# Side-chain choices in a nanobody against a TusA family protein

The target was a sulfurtransferase of the TusA family from Alphaproteobacteria, possibly a single domain of the full protein. Its site consisted mostly of helical surface, with an adjoining loop and strand, and combined hydrophobic side chains with several basic ones. The binder was a nanobody. All structures and changes in binding described here came from computation, not from measurement.

Target sequence: METLDVRGLKCPLPVLKANKALRGMAPGAELLVLATDPAAEKDFPAFAEETGHGLVSLAKEDEVLRVVLRRREG

Starting nanobody: QWQLVESGGGLVQAGGSLRLSCTASGRSDLEYFEGWYRQTAGNEREWVAFIGEDGTRFYADSVKGRFTISRDNAKNTVYLQMNSLKPEDTAVYYCARFEYPDDPLGYYDYWGQGTPVTVSS

Computed backbone of the complex, before any changes:
């Protein structure tokens, strides 16, 4: 599983960089995103809905949001 | 050096519509995103909508379904169509562009001067 570390970046940069990373991945592949911006907790579900990428999981540990996204088909 | 020029702001009644434009000068081989933030007095800027080079569009929850972002590549211009405007949409709207080098954390940011939008009840 590929990891994208965007800790320290503020909205909308975490989702924009996640979109770039997912575009380079095969359909169905999963991306782990690490973010610290409080807005990311709302931004990643909205991003998945808008783009059609899967939101596999979203959890916060030690003030770090860990998001697992799945590259959409197509 | 990139310059971003916004237009289209103004005063509008609640329920009305406005279209913002942002024209960029310059060219780059870097991958980029363009869009808008907005800022109300005493608050931090919040993102509103962005469009990627591949045409993928992103909206904040507060504007989804009411705002539409689009891009005219021939004119190097990004548009924000704002419909069903509410008083809480009142803000200064800033055009922004983010360019990405190969460094995963790196970026260059460019900002317009801001265009005020006032939505009266």
């Amino acid at each position: 599983m590929e990891t994208l570390d965007v800790r320290g970046l503020k909205c909308p940069l975490p989702v924009l960089k996640a979109n770039k990373a997912l575009r380079g991945m095969a359909p169905g592949a999963e991306l782990l995103v690490l973010a610290t911006d409080p807005a990311a907790e709302k931004d990643f579900p909205a991003f998945a809905e808008e783009t059609g990428h899967g939101l596999v999981s979203l959890a916060k540990e030690d003030e770090v949001l860990r998001v697992v996204l799945r590259r959409r088909e197509g | 050096q990139w310059q971003l020029v916004e237009s289209g702001g103004g005063l509008v009644q609640a329920g009305g519509s406005l279209r913002l434009s942002c024209t960029a000068s310059g060219r780059s081989d870097l991958e980029y995103f363009e869009g808008w933030y907005r800022q109300t007095a005493g608050n931090e800027r919040e993102w509103v909508a962005f469009i990627g080079e591949d045409g993928t569009r992103f909206y904040a929850d507060s504007v989804k379904g009411r705002f539409t972002i689009s891009r005219d590549n021939a004119k190097n211009t990004v548009y924000l169509q704002m419909n069903s405007l509410k008083p809480e949409d009142t803000a200064v709207y800033y055009c922004a562009r983010f360019e990405y080098p190969d460094d995963p954390l790196g970026y260059y940011d460019y900002w317009g001067q801001g265009t005020p939008v006032t939505v009266s009840s």

Residues are numbered sequentially along each chain, without an antibody numbering scheme. Each design was made from, and compared with, the best nanobody so far, called the current lead.

## CDR2 and CDR3 against the helices

The first design changed binder phenylalanine 58 to lysine. The original CDR2 ring lay against target Leu16, Asn19 and Phe47. The variant was predicted to bind less avidly than the starting nanobody, which remained the lead. No reliable bound structure emerged, but a charged side chain was plausibly a poor partner for the target's leucine and phenylalanine.

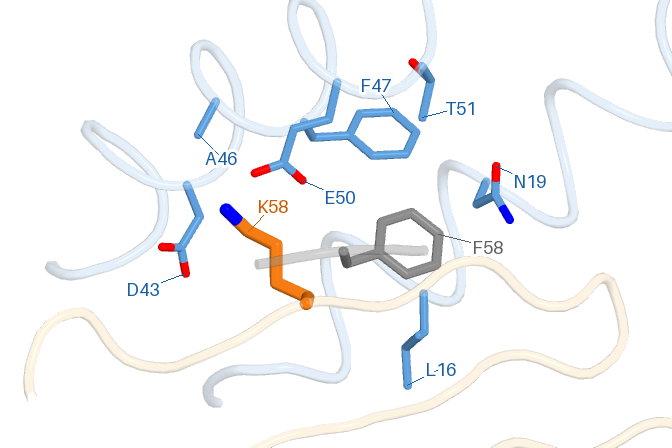
Binder phenylalanine 58 (gray) to lysine (orange), with target residues in blue, including Leu16, Asn19 and Phe47. Dashes in these pictures mark polar contacts in a single prediction; the discussion ignores those that don't recur across predictions.

The next design combined phenylalanine 50 to tyrosine with phenylalanine 58 to isoleucine. Binder Phe50 had touched target Pro12 and Leu16, sharing the latter with Phe58. The computed interface was about as favorable as that of the current lead, and neither substitution was kept. The pose was uncertain, and two neutral changes could not be distinguished from two that cancelled.

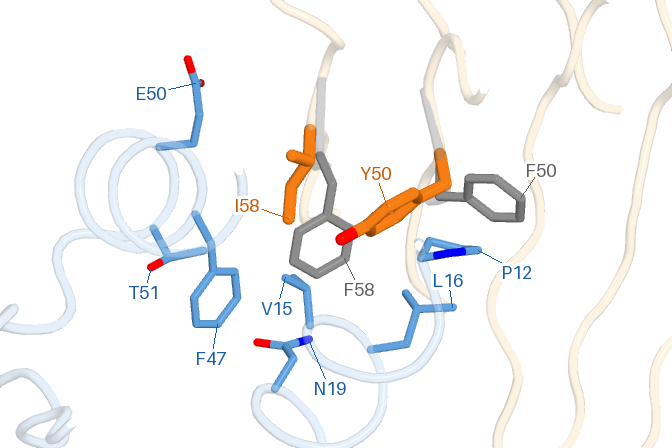
Phenylalanine 50 to tyrosine and phenylalanine 58 to isoleucine, near target Pro12, Leu16 and Phe47.

In CDR3, aspartate 103 to glutamate lengthened a side chain that only grazed target Lys17. The modelled nanobody ended up binding about as well as before, so the lead stood. The glutamate could not be placed reliably, although retaining the charge at a marginal contact would be expected to change little.

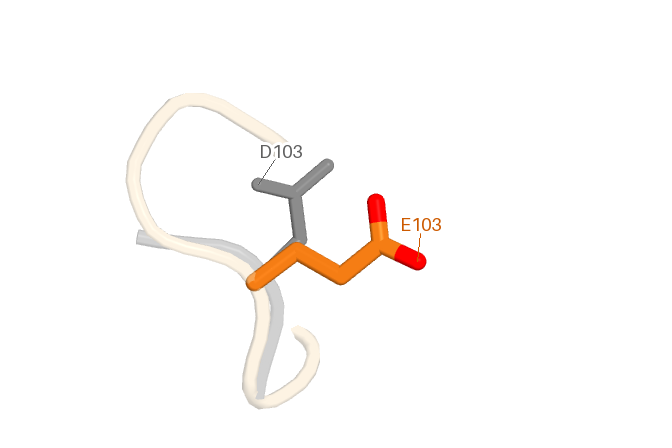
Aspartate 103 to glutamate, with no target residue near enough to show.

Phenylalanine 58 to leucine was then paired with tyrosine 100 to leucine. The first ring had contacted target Leu16, Asn19 and Phe47, and the second target Leu13 and Lys17. Predicted affinity rose sharply, and this design became the current lead.

Binder Leu58 retained only the contact with target Phe47, while Leu100 lay against target Leu16, Lys17 and Lys20. Their neighbors adjusted: binder Phe33 reached target Asn19, Phe98 gained target Leu16 as Phe50 lost it, and a backbone hydrogen bond to target Lys17 passed from Pro104 to Pro101. Binder Glu31 lost its salt bridge to target Lys20. Smaller hydrophobic side chains may have let the loops settle better against the helices, but neither leucine could be credited alone.

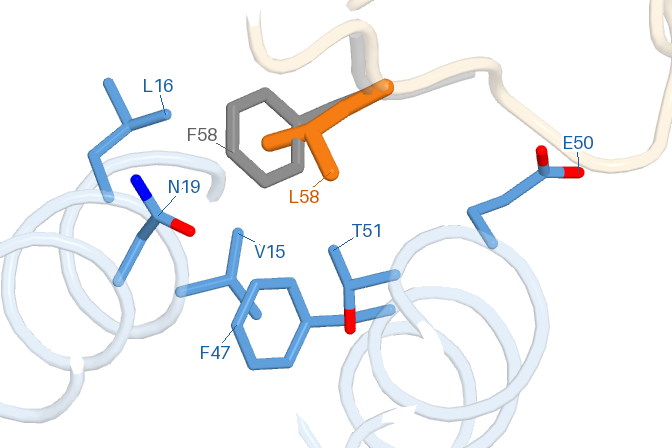
Phenylalanine 58 to leucine, near target Leu16, Asn19 and Phe47.

## CDR2 beside target Arg23

Aspartate 54 to tryptophan replaced a binder residue that rested against target Arg23 and formed a salt bridge with it. With this substitution, the nanobody was expected to bind equally well, and the lead was unchanged. Tryptophan still touched the arginine, and binder Thr56 gained a hydrogen bond to target Asn19, but the salt bridge and some framework contacts disappeared. An aromatic ring can interact favorably with arginine, which may have offset the losses.

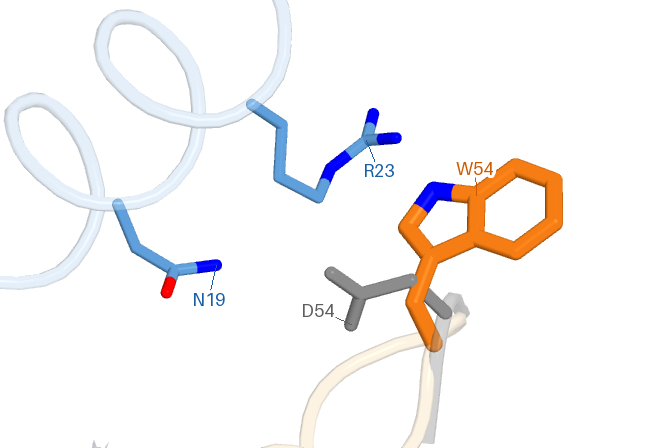
Aspartate 54 to tryptophan, near target Asn19 and Arg23.

The adjacent substitution, glutamate 53 to aspartate, shortened a side chain that had no persistent target contact. According to the prediction, this variant bound better than the current lead, which it replaced. Binder Asp53 formed a salt bridge with target Arg23. Binder Glu31 also regained its bridge to target Lys20, and Leu100 traded packing against that lysine for a backbone hydrogen bond. Since the charge was unchanged, the benefit probably came from better placement of the carboxylate.

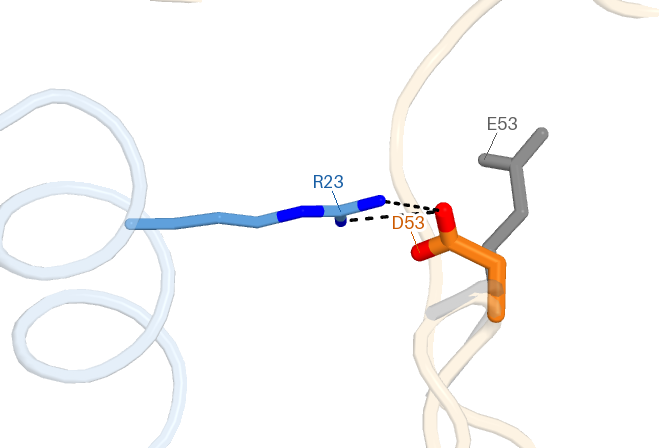
Glutamate 53 to aspartate, beside target Arg23.

## The hydrophobic center and the CDR1 edge

Phenylalanine 50 to glutamate put an acid where the binder's ring had covered target Pro12. The variant was predicted to bind less avidly than the current lead and was set aside. Glu50 touched target Leu16 instead, and binder Tyr37 lost its hydrogen bond to the backbone of target Cys11. A likely cost was stripping water from a carboxylate in nonpolar surroundings.

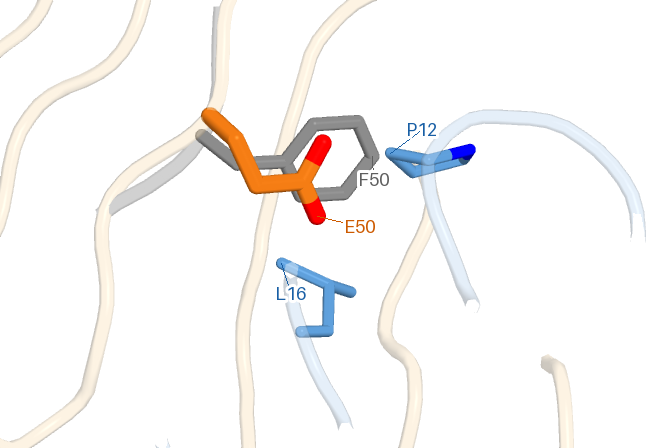
Phenylalanine 50 to glutamate, near target Pro12 and Leu16.

In CDR1, glutamate 31 to aspartate accompanied phenylalanine 33 to tyrosine. Binder Glu31 had made both packing contacts and salt bridges with target Lys20 and Arg23, while Phe33 lay on target Leu16 and Asn19. The computed interface was poorer, and the lead was retained. Asp31 kept the bridges but lost the packing; Tyr33 kept the ring contacts and added a hydrogen bond to target Asn19. Either the shorter acid or the added hydroxyl could have been responsible.

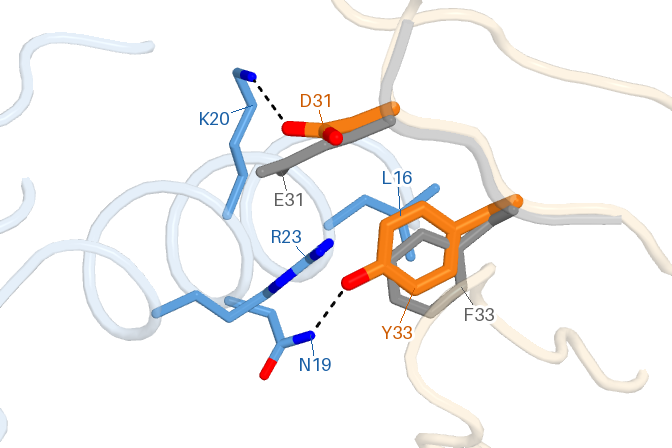
Glutamate 31 to aspartate and phenylalanine 33 to tyrosine, near target Leu16, Asn19, Lys20 and Arg23.

Another design joined leucine 58 to asparagine with leucine 100 to aspartate. The first leucine had touched target Phe47, and the second target Leu16 and Lys17, with a backbone hydrogen bond to Lys20. The modelled nanobody ended up binding far worse, and the pair was discarded. There was no dependable pose to inspect, but removing nonpolar surface from both positions was a reasonable explanation.

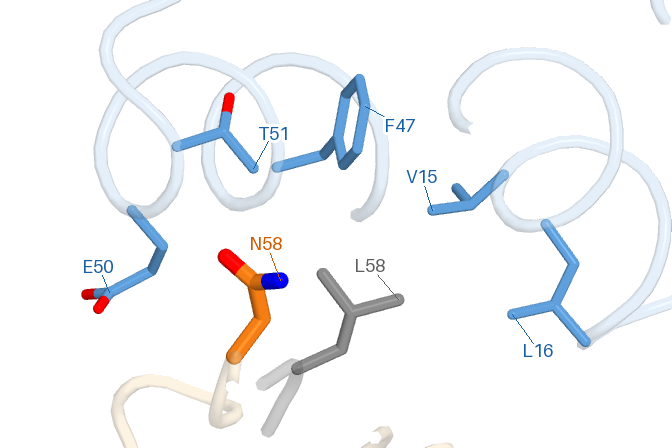
Leucine 58 to asparagine, near target Val15, Leu16 and Phe47.

Glutamate 31 to proline was next combined with phenylalanine 33 to tyrosine, again altering the binder's partners for target Lys20 and Arg23 and for Leu16 and Asn19. Predicted affinity fell, leaving the lead in place. Tyr33 again hydrogen-bonded to target Asn19, but Pro31 touched only target Lys20, and binder Leu100 lost its backbone bond to that lysine. The missing salt bridges probably contributed, although the pairing prevented a firm assignment.

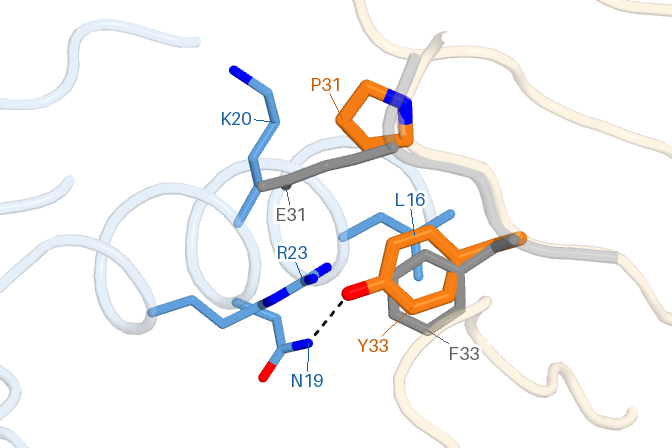
Glutamate 31 to proline and phenylalanine 33 to tyrosine, near target Leu16, Asn19, Lys20 and Arg23.

Phenylalanine 50 to isoleucine exchanged the ring on target Pro12 for a branched aliphatic group. With this change, the nanobody was expected to bind far worse, and it was not kept. Ile50 still touched the proline. However, binder Tyr37 lost its hydrogen bond to target Cys11, Trp47 its packing on target Asp43, and Leu100 its packing on target Lys17. Branching close to the backbone may have fitted poorly here.

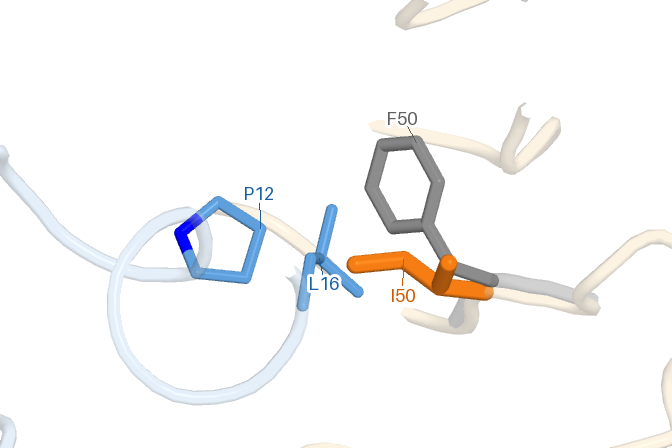
Phenylalanine 50 to isoleucine, near target Pro12 and Leu16.

Phenylalanine 50 to leucine replaced the same ring over target Pro12. According to the prediction, the variant bound about as well as the current lead, which stayed. Leu50 reached both Pro12 and Leu16 of the target. The binder's Tyr37 hydrogen bond and Trp47 contact with target Asp43 were lost here too, so those losses alone could not explain the isoleucine result. Leucine branches farther from the backbone and perhaps filled the ring's space more closely.

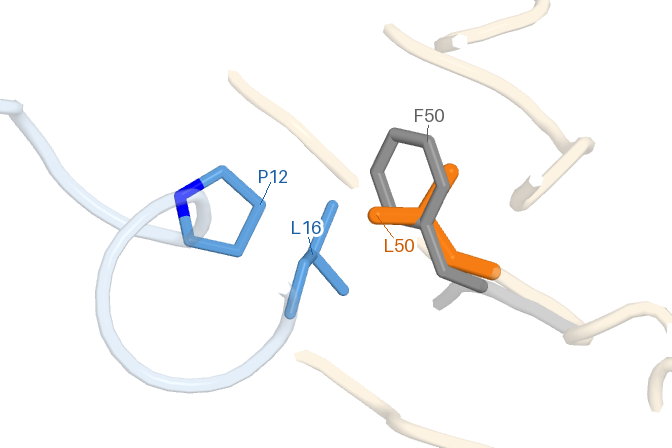
Phenylalanine 50 to leucine, near target Pro12 and Leu16.

## CDR3 and CDR1 from target Leu13 to Arg23

Aspartate 103 to serine removed a charge from a binder residue whose backbone now hydrogen-bonded to target Lys17. The variant was predicted to bind about as avidly as the current lead and was not adopted. Serine preserved the bond. Together with the earlier glutamate variant, this suggested that the side chain mattered little.

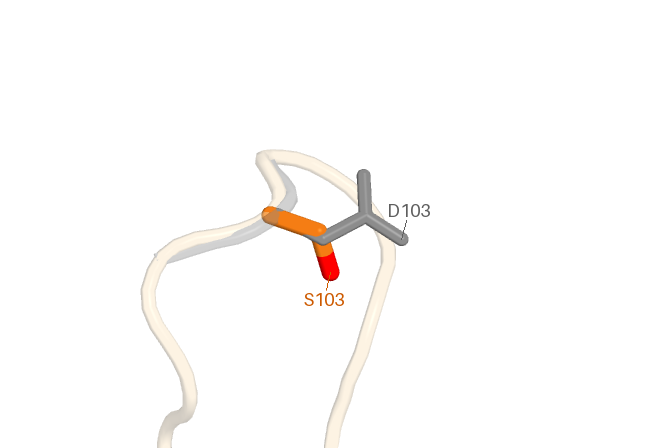
Aspartate 103 to serine, with no target residue near enough to show.

Phenylalanine 98 to isoleucine altered a CDR3 residue lying against target Leu13 and Leu16. The computed interface was more favorable, and this design became the current lead. Ile98 touched the same leucines, while binder Tyr37 lost its hydrogen bond to target Cys11 and Pro104 lost contact with target Leu4. The contacts did not explain the gain, though a smaller aliphatic group may have fitted the leucines more comfortably.

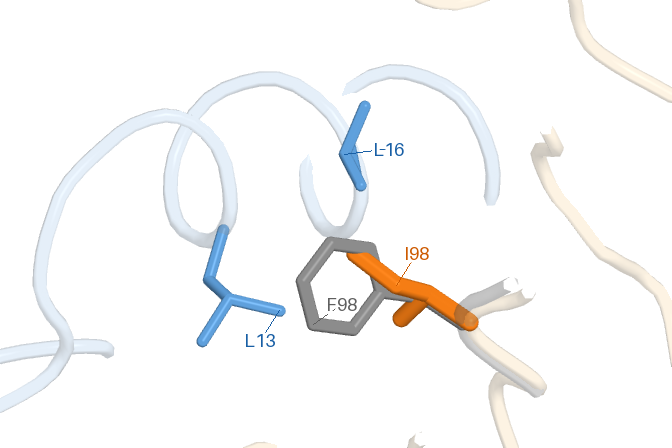
Phenylalanine 98 to isoleucine, near target Leu13 and Leu16.

Glutamate 31 to tryptophan replaced the acid that bridged target Lys20 and Arg23. The modelled nanobody ended up binding worse, so glutamate stayed. Trp31 rested against both residues but could form no salt bridges, and binder Leu100 lost its backbone bond to target Lys20. Aromatic surface apparently could not compensate for charge here, as it may have done at binder position 54.

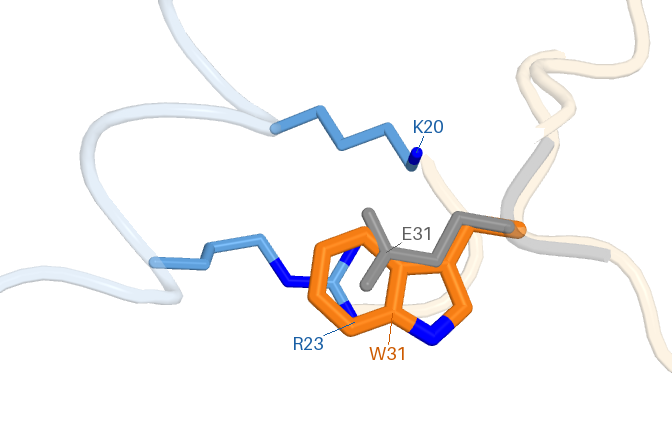
Glutamate 31 to tryptophan, near target Lys20 and Arg23.

Glutamate 31 to aspartate was then paired with phenylalanine 33 to asparagine. The original acid engaged target Lys20 and Arg23, and the ring covered target Leu16 and Asn19. Predicted affinity fell steeply, and the lead was unchanged. Asp31 made no lasting contact, Asn33 touched only target Leu16, and the backbone hydrogen bonds of CDR3 shifted. Because Asp31 had kept its bridges alongside Tyr33, a ring at position 33 may have helped hold CDR1 in place.

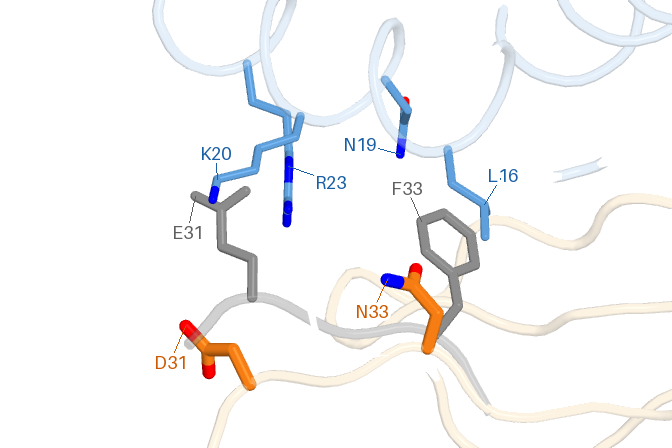
Glutamate 31 to aspartate and phenylalanine 33 to asparagine, near target Leu16, Asn19, Lys20 and Arg23.

Glycine 106 to aspartate added a side chain where the binder's backbone hydrogen-bonded to target Lys17. With this substitution, the nanobody was expected to bind equally well, and glycine was retained. The backbone bond survived and binder Pro104 regained target Leu4, but the acid formed no salt bridge. Merely being near a lysine seemed insufficient.

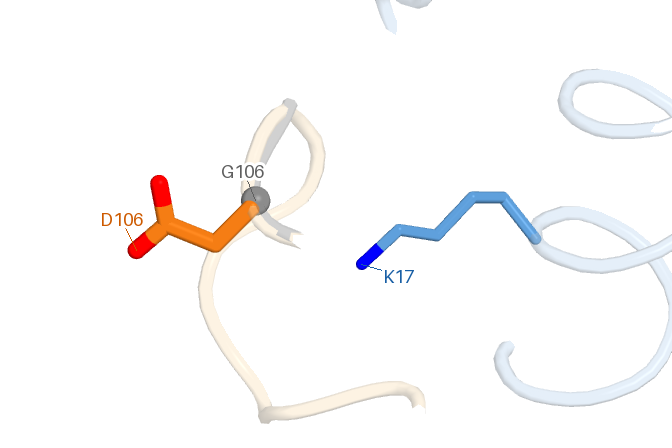
Glycine 106 to aspartate, beside target Lys17.

Glutamate 31 to aspartate was also combined with tyrosine 107 to valine. Binder Glu31 had lain along target Lys20 and Arg23, and Tyr107 against target Leu9 and Leu13. According to the prediction, the variant bound worse than the current lead, and it was dropped. Asp31 kept the salt bridges without the packing, while Val107 only brushed target Leu13 and Lys17. Both shorter side chains gave up contact, so either could have caused the decline.

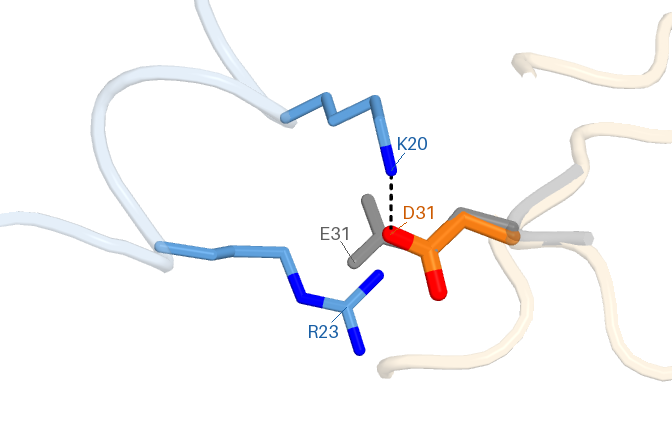
Glutamate 31 to aspartate, near target Lys20 and Arg23.

Glutamate 31 to methionine exchanged the partner of target Lys20 and Arg23 for a neutral chain of similar length. The variant was predicted to bind less avidly, and the lead stood. Like tryptophan, methionine kept the packing but lost the salt bridges, and binder Leu100 again lost its backbone bond to target Lys20. Length without charge appeared inadequate.

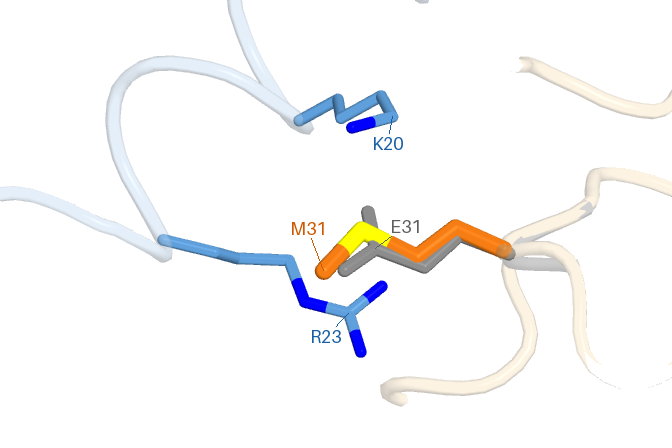
Glutamate 31 to methionine, near target Lys20 and Arg23.

## The whole interface

The best design carried phenylalanine 58 to leucine, tyrosine 100 to leucine, glutamate 53 to aspartate and phenylalanine 98 to isoleucine. It was predicted to bind far better than the starting nanobody, and its interface was modelled with confidence.

Final nanobody: QWQLVESGGGLVQAGGSLRLSCTASGRSDLEYFEGWYRQTAGNEREWVAFIGDDGTRLYADSVKGRFTISRDNAKNTVYLQMNSLKPEDTAVYYCARIELPDDPLGYYDYWGQGTPVTVSS

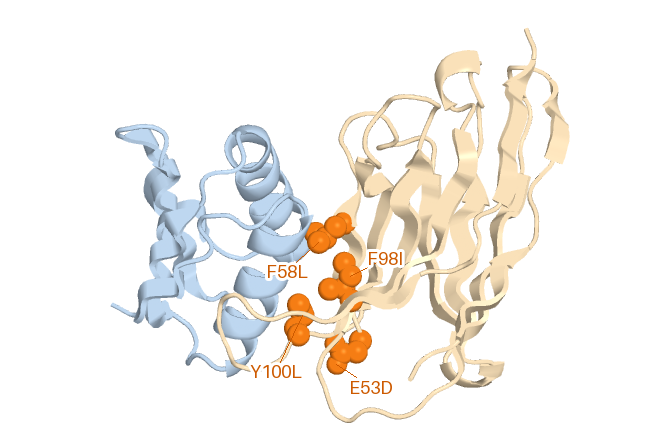
The final complex, with the target pale blue, the binder pale orange and the side chains that differ from the start as orange spheres.

The predictions favored a binder that covered the target's nonpolar surface with well-fitting hydrophobic side chains. Binder Ile98 met target Leu13 and Leu16, while Leu58 and Leu100, favored as a pair, met target Phe47 and the stretch around Leu16. Over target Pro12, binder position 50 accepted phenylalanine or leucine. The binder's Phe33 and Tyr107 also seemed worth keeping, although neither was varied alone.

Beside this surface, the predictions favored acids of suitable length: glutamate at binder position 31 for target Lys20 and Arg23, and aspartate at position 53 for the same arginine. Binder positions 103 and 106, which held target Lys17 through their backbones, tolerated the substitutions tried, as did position 54. The predictions argued against a neutral residue at binder position 31, glutamate or isoleucine at 50, lysine at 58, and polar replacements for Leu58 and Leu100 together.